# Fitting a nanobody around an aspartate on a PDZ domain

An aspartate projects from a loop of the target, a PDZ domain-containing protein from Gammaproteobacteria. Its negative charge lies among hydrophobic side chains, including a tryptophan, with several glutamates farther out. The binder is a 116-residue nanobody directed at this patch. Every structure and effect described here is computed, and none comes from a binding measurement.

Target sequence: MSLSLEGIGAVLQSDNEHVKIVRLVPAGPAEKSKQLAPADKIVGVGQANDNMVDVIGWRLDEVVKLIRGPKGSVVRLEVIPATNAPNDQKSKVVAITREAVKLEEQAAKKSVLKLDHQGQS

Starting nanobody: QVQLVESGGGLVQPRGSLRLSCAASGFRFWEQRASWYRQAPGKEREMVSTIHVVFISGNYSDSVKGRFTISRDNAKNTVYLHMNSLKPEDTAVYYCNANNHAQRPWGQGTQVTVSS

Structure prediction before any mutation:
Amino acid sequence: MSLSLEGIGAVLQSDNEHVKIVRLVPAGPAEKSKQLAPADKIVGVGQANDNMVDVIGWRLDEVVKLIRGPKGSVVRLEVIPATNAPNDQKSKVVAITREAVKLEEQAAKKSVLKLDHQGQS
Amino acid sequence: QVQLVESGGGLVQPRGSLRLSCAASGFRFWEQRASWYRQAPGKEREMVSTIHVVFISGNYSDSVKGRFTISRDNAKNTVYLHMNSLKPEDTAVYYCNANNHAQRPWGQGTQVTVSS
Repeated sequence: MSLSLEGIGAVLQSDNEHVKIVRLVPAGPAEKSKQLAPADKIVGVGQANDNMVDVIGWRLDEVVKLIRGPKGSVVRLEVIPATNAPNDQKSKVVAITREAVKLEEQAAKKSVLKLDHQGQS
Repeated sequence: QVQLVESGGGLVQPRGSLRLSCAASGFRFWEQRASWYRQAPGKEREMVSTIHVVFISGNYSDSVKGRFTISRDNAKNTVYLHMNSLKPEDTAVYYCNANNHAQRPWGQGTQVTVSS
């Protein structure tokens, strides 16, 4: 079963208490922002101008539900960059406009399928 | 000024119990998240338990599930970690961490030692 990634175009994984970006879908909105990278940790999710929701310790499927949303809507991600020193929790906020990203799915069907604009694997 | 102060640590025998407290000052109590972490000598700090306002019950690491309970007392602006069935492996400095919408403050830690 495939899920449509009406969201940010990122492959996500749990890493202890954090949700971590594994990779960015080529030409997806997260990649186009040039503000997100593999191994960045998502610690907050906010809808448009609403207050940021702290997602540390959330299950991956719950975080994915907050990140997905209608095409053209804005989601803000608070992330700890992968380049931070160990235990450095300095974060930044990145606004992403959601797009319909066609690919083999995320949390509900997580498998060996690759999220790849070019379709290789 | 924002501060978290842990207390309740100490020396305890195996299979014993302790209650840790984390009192907040300088901001409203936890509106989103409070967490307990621990760090044993020579190891990386790890999350032990977390509680969010949007969930009825807390979350726990596999190593403490069934033995530890996190709870919150809003009137006292305090979060607790109830630790039961303690093991020598639980020996660590325990830290609380929270989100107050502006910062993610840390406490200074409280030592828990379970005799072997």

Numbering runs sequentially along each chain and follows no antibody scheme. The aspartate is target D54. In the starting model, it touches binder Q32 and R33 from CDR1, H52 from CDR2, and N99 and R104 from CDR3. Binder F55 rests against target W58 and E62, binder N59 hydrogen-bonds to the backbone of target G57, and the binder's framework residues Y37 and M47 meet target E17.

Each variant changes the nanobody and is compared with the reference, meaning the best design so far.

## 1. H52F

Carrying H52F, the binder is predicted to attach to the target far less firmly. In the reference, this CDR2 histidine lies against target D54 and W58 and hydrogen-bonds to W58 and the backbone of I56. Phenylalanine keeps a flat ring but has no nitrogens to make such bonds, which may be why the variant finds no reliable placement. The reference stays.

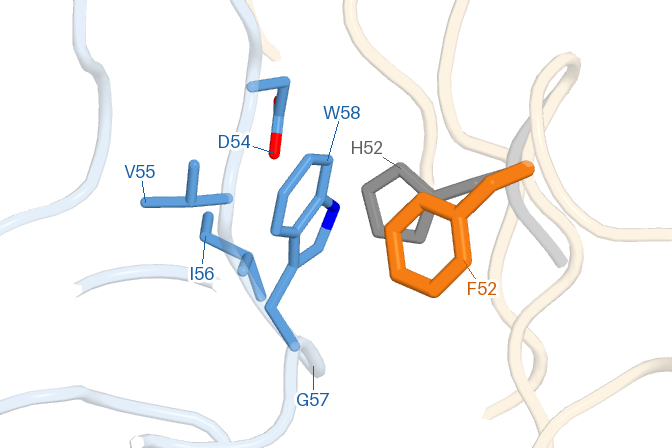
H52F beside target D54, I56 and W58, with the old side chain in gray, the new one in orange and target residues in blue. The close-ups each come from a single predicted structure, whose polar contacts are dashed; a bond that most other predictions lack is treated as absent in the text.

## 2. F55W

The binder carrying F55W outperforms the reference in predicted binding. The CDR2 phenylalanine touches target W58 and the helix residue E62, whereas the tryptophan keeps the contact with W58 and gives up E62. The contacts alone do not explain the gain, though a broader ring may cover the target's tryptophan more effectively. F55W is carried forward in the new reference.

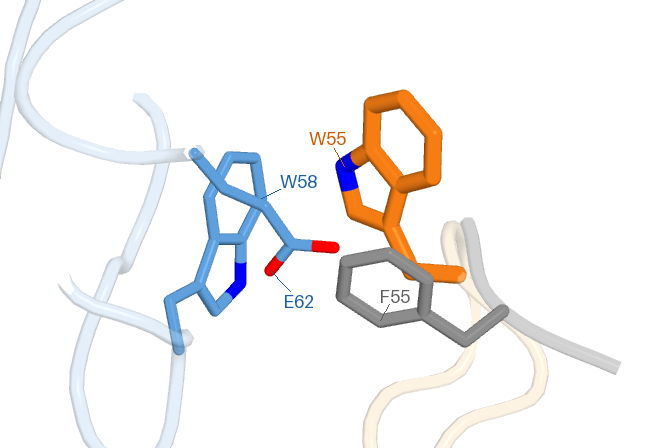
F55W with target W58 and E62.

## 3. R33T

R33T leaves the nanobody a much weaker binder in the prediction. The CDR1 arginine forms a salt bridge with target D54 and lies against both D54 and I56, so it serves a charged and a hydrophobic neighbor at once. Threonine is short and neutral, and probably does neither job. No dependable complex emerges, and R33 is kept.

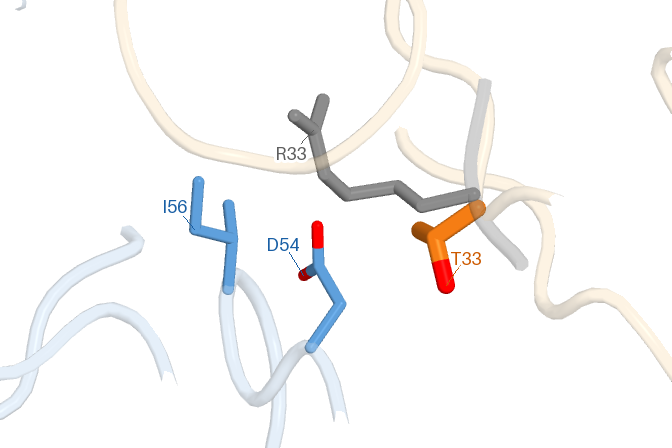
R33T overlaid on the reference pose, near target D54 and I56.

## 4. Q32L

A first look at Q32L suggests a large loss in predicted binding. Binder Q32, in CDR1, touches target D54 and hydrogen-bonds to the backbone of target M52 and D54. Leucine is similar in bulk but has no amide to pair with those backbone groups. That loss plausibly accounts for the uncertain docking, and the change is dropped.

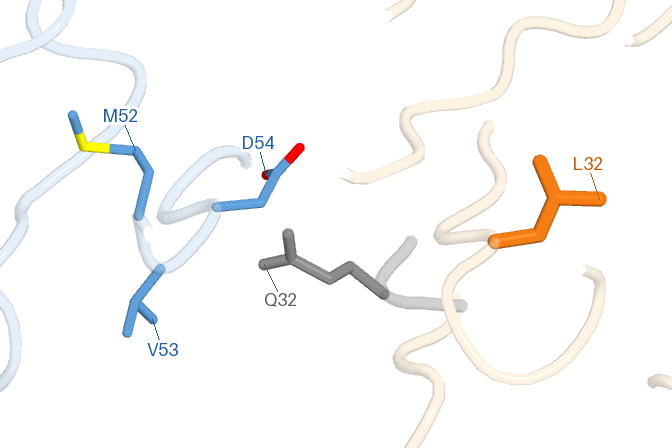
Q32L overlaid on the reference pose, near target M52, V53 and D54.

## 5. R104Y

With R104Y, the binder is expected to hold the target far less firmly. This CDR3 arginine rests on target V43 and forms salt bridges with target D54 and E78, linking the loop to a strand. Tyrosine can donate a hydrogen bond, but it cannot offset the charge of neighboring carboxylates. The model cannot place the variant with confidence, so R104 remains.

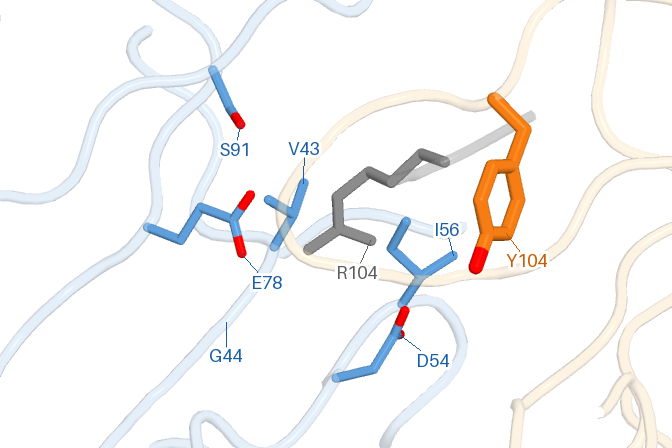
R104Y overlaid on the reference pose, near target V43, D54 and E78.

## 6. R33S

The R33S variant falls far short of the reference in modelled binding and has no trustworthy bound position. Serine, like threonine, offers a hydroxyl close to the backbone. That seems a poor substitute for a long side chain that passes target I56 and brings a positive charge to target D54.

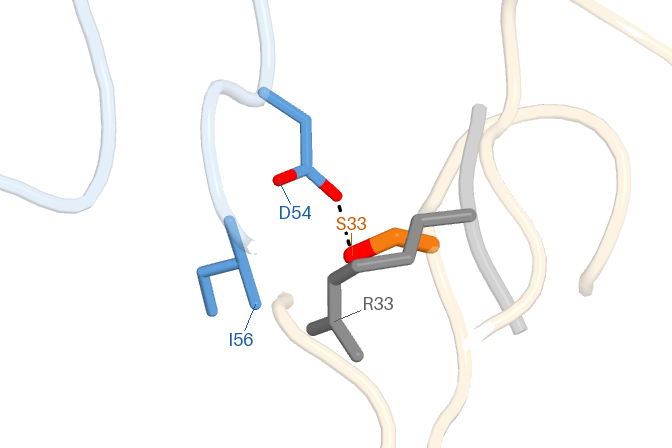
R33S with target D54 and I56.

## 7. N99L

N99L makes for a much weaker binder, according to the prediction. The CDR3 asparagine touches target D54 and hydrogen-bonds to it. Leucine would put a somewhat larger, branched hydrocarbon next to that carboxylate, and the resulting complex is poorly defined. Either the missing bond or the added bulk could be responsible, and this variant cannot separate them. The reference keeps N99.

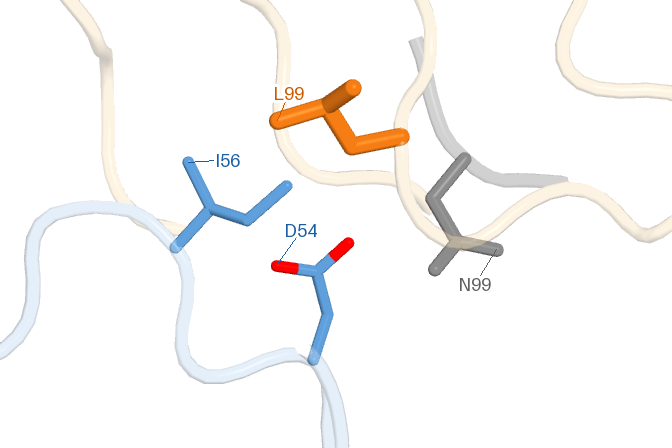
N99L overlaid on the reference pose, near target D54 and I56.

## 8. R33L

On a quick pass, R33L seems to hurt predicted binding badly. Leucine could in principle replace the arginine's hydrophobic contact with target I56, but it offers no salt bridge to target D54. No convincing arrangement appears, which suggests that hydrophobic contact alone is not enough here.

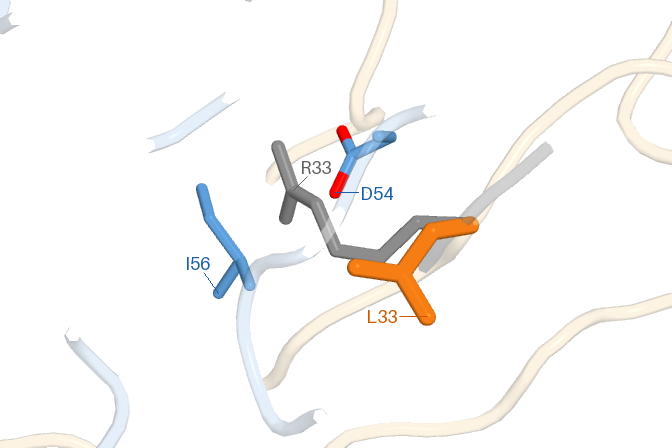
R33L overlaid on the reference pose, near target D54 and I56.

## 9. Q32R

Carrying Q32R, the binder is predicted to grip the target much more loosely. A positive charge near target D54 might look attractive, but the glutamine's hydrogen bonds go to the backbone of target M52 and D54. Such bonds depend on precise distance and direction, and the longer arginine may overshoot. The variant settles into no clear pose and is set aside.

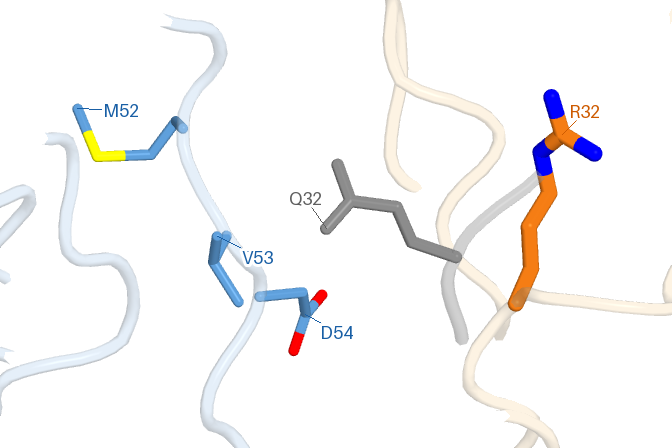
Q32R with target M52, V53 and D54.

## 10. H52A

The binder with H52A underperforms the reference by a wide margin in computed binding. In the current reference, the histidine sits against target D54 and W58 and hydrogen-bonds to the backbone of target I56. Alanine removes both the ring and its polar atoms, and the docking becomes unreliable. Together with H52F, this suggests that the position needs a side chain able to hydrogen-bond.

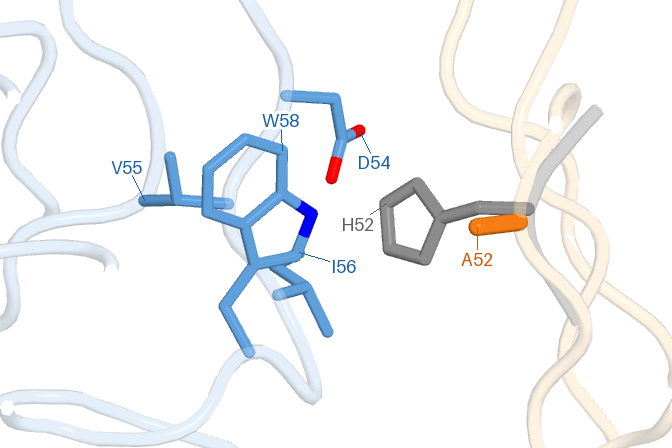
H52A overlaid on the reference pose, near target D54, I56 and W58.

## 11. N99A

N99A leaves the nanobody a stronger binder in the prediction. Alanine gives up the asparagine's hydrogen bond to target D54 but still touches that residue, and the surrounding contacts shift. Binder Q32 gains contact with target V53, and binder V54 with target W58. Binder H52 no longer packs against target D54, and its hydrogen bond moves from the backbone of target I56 to that of D54.

The asparagine's bond is therefore dispensable in the model, and the trouble with leucine was more likely its bulk. A small side chain may let the neighboring loops settle more closely around the aspartate. N99A joins F55W in the new reference.

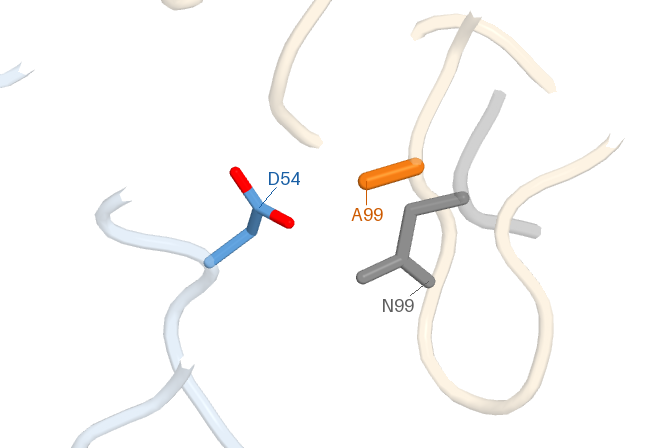
N99A with target D54.

## 12. R104Y

Revisited on the new reference, R104Y again appears very damaging to predicted binding. The arginine here hydrogen-bonds to the backbone of target V43, as well as resting on that residue and forming salt bridges with target D54 and E78. The tyrosine variant yields no credible complex, so the smaller residue at binder position 99 does not seem to relieve the need for this charge.

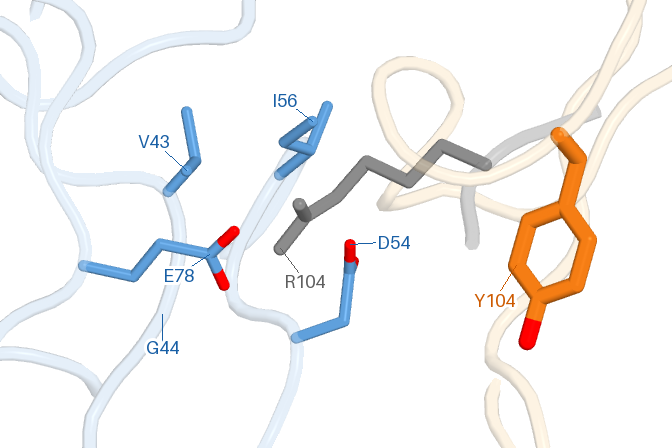
R104Y overlaid on the reference pose, near target V43, D54 and E78.

## 13. H52F

With H52F on this background, the binder is expected to attach far less firmly. The histidine now touches target W58 and hydrogen-bonds to the backbone of target D54. Phenylalanine might keep the ring contact but cannot make the bond, and its placement is again uncertain. The histidine's partner has changed, yet its polar ring still appears to matter.

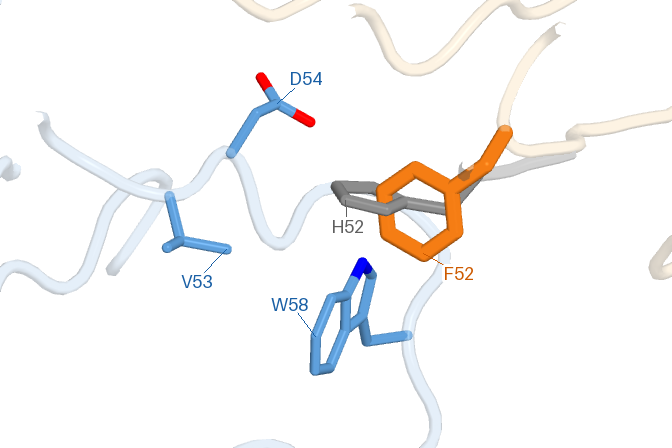
H52F overlaid on the reference pose, near target V53, D54 and W58.

## 14. N59E

The N59E variant trails the reference by far in modelled binding, with no well-defined position on the target. This CDR2 asparagine now only grazes target G57, so lost contact does little to explain the result. One possibility is that an added negative charge is unwelcome at a site that already holds acidic residues such as target E62. N59 stays.

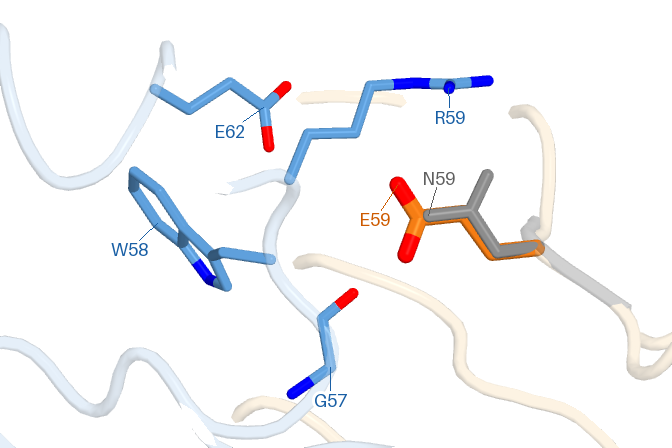
N59E overlaid on the reference pose, near target G57, W58, R59 and E62.

## 15. R33S

R33S, applied to the current reference, again gives a much weaker predicted binder. The arginine still has its salt bridge to target D54 and its contact with target I56, and with serine the model finds no secure fit. The shifts that came with N99A do not appear to compensate for the loss.

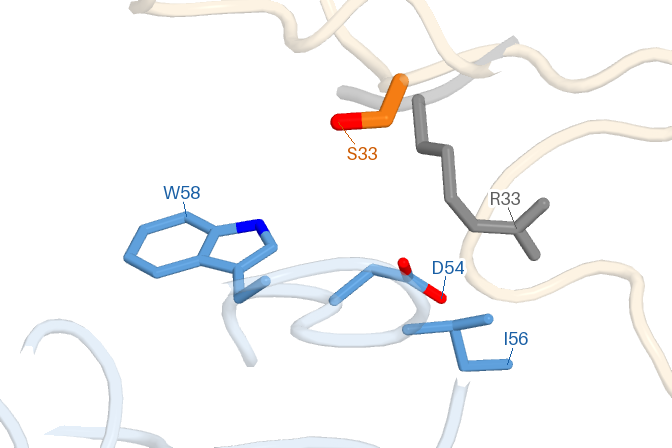
R33S overlaid on the reference pose, near target D54, I56 and W58.

## 16. R33G

The quick verdict on R33G is a steep drop in predicted binding. Glycine leaves no side chain to meet target D54 or I56, and the complex becomes doubtful. It may also loosen CDR1, but the similar results with serine, threonine and leucine point to the missing arginine as the simpler explanation.

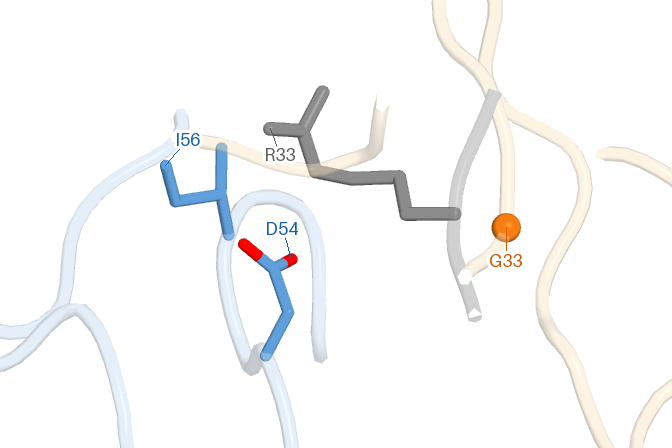
R33G overlaid on the reference pose, near target D54 and I56.

## 17. Q32K

Carrying Q32K, the binder is predicted to hold on much less firmly. The glutamine lies against target V53 and D54 and keeps its hydrogen bonds to the backbone of target M52 and D54. An amide can both donate and accept hydrogen bonds, whereas lysine only donates, from the end of a longer chain. That mismatch may be why no reliable pose results, and Q32 is retained.

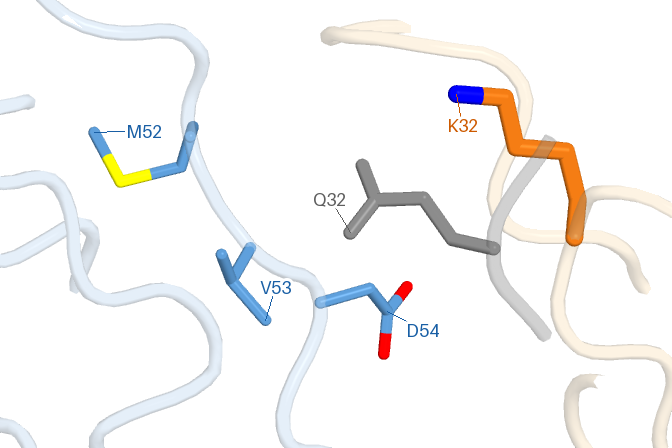
Q32K with target M52, V53 and D54.

## 18. R104N

The binder bearing R104N ranks far below the reference in computed binding. Asparagine is polar but neutral, and probably too short to span target V43, D54 and E78 as arginine does. Its docking is as unconvincing as that of tyrosine, consistent with a need for positive charge between these acidic residues.

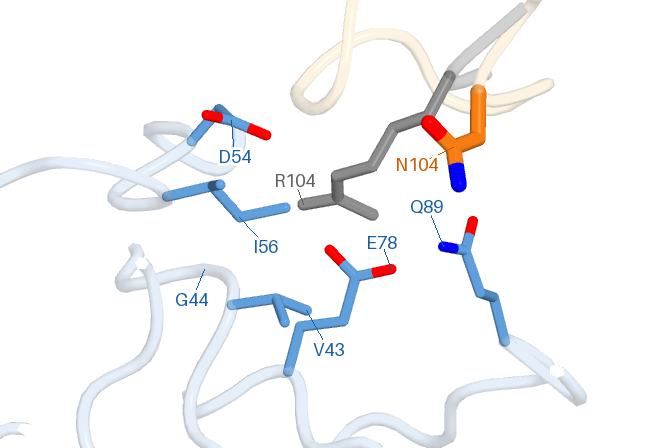
R104N overlaid on the reference pose, near target V43, D54 and E78.

## 19. R33W

R33W leaves the nanobody a far weaker binder by prediction, without a dependable bound arrangement. Tryptophan offers ample surface for target I56, but it cannot replace the salt bridge to target D54. Small, branched and aromatic replacements all fare poorly here, and what they share is the absence of positive charge. The reference stays.

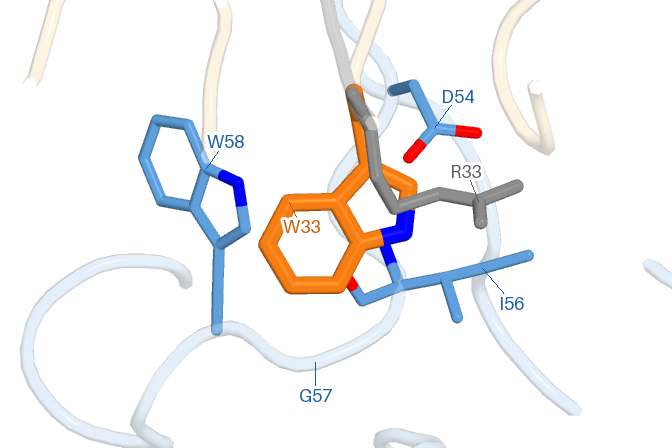
R33W overlaid on the reference pose, near target D54, I56, G57 and W58.

## What this target wants from a binder

The best design carries F55W+N99A. Its predicted binding is far better than that of the starting nanobody, although the modelled interface is only moderately confident.

Final nanobody: QVQLVESGGGLVQPRGSLRLSCAASGFRFWEQRASWYRQAPGKEREMVSTIHVVWISGNYSDSVKGRFTISRDNAKNTVYLHMNSLKPEDTAVYYCNAANHAQRPWGQGTQVTVSS

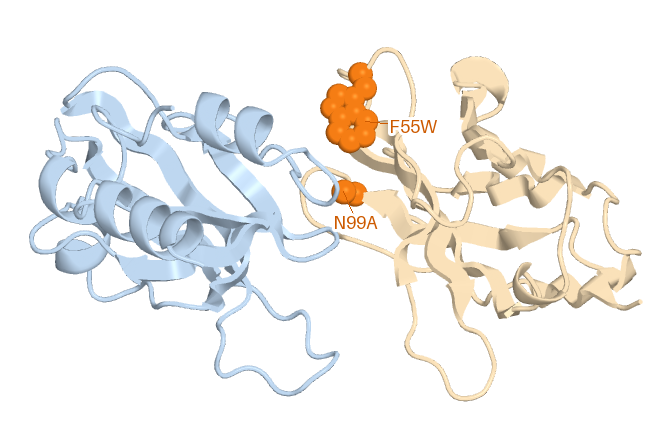
The whole final complex, with the target in pale blue, the binder in pale orange and the side chains that differ from the start as orange spheres.

The predictions favor positive charge in specific places around target D54. Binder R33 pairs with it while lying against target I56, and binder R104 links it to target E78 while contacting target V43. Every neutral replacement tried at these positions is strongly disfavored.

They also favor polar side chains that fit the target loop's backbone. Glutamine suits binder position 32, where it bonds to target M52 and D54, and neither leucine nor a long basic residue substitutes for it. Histidine suits binder position 52, where it combines a backbone hydrogen bond with ring contact on target W58.

The modelled gains come from a larger aromatic at binder position 55, lying on target G57 and W58 in the final complex, and from a small alanine at binder position 99 beside target D54. Binder Y37 and M47 contact target E17, binder V54 contacts target W58, and binder H101 contacts target N51, but no variant tests their importance.

In short, the predictions favor keeping the arginines, glutamine and histidine, giving target W58 a broad ring, and avoiding leucine's bulk at binder position 99 or a glutamate at binder position 59.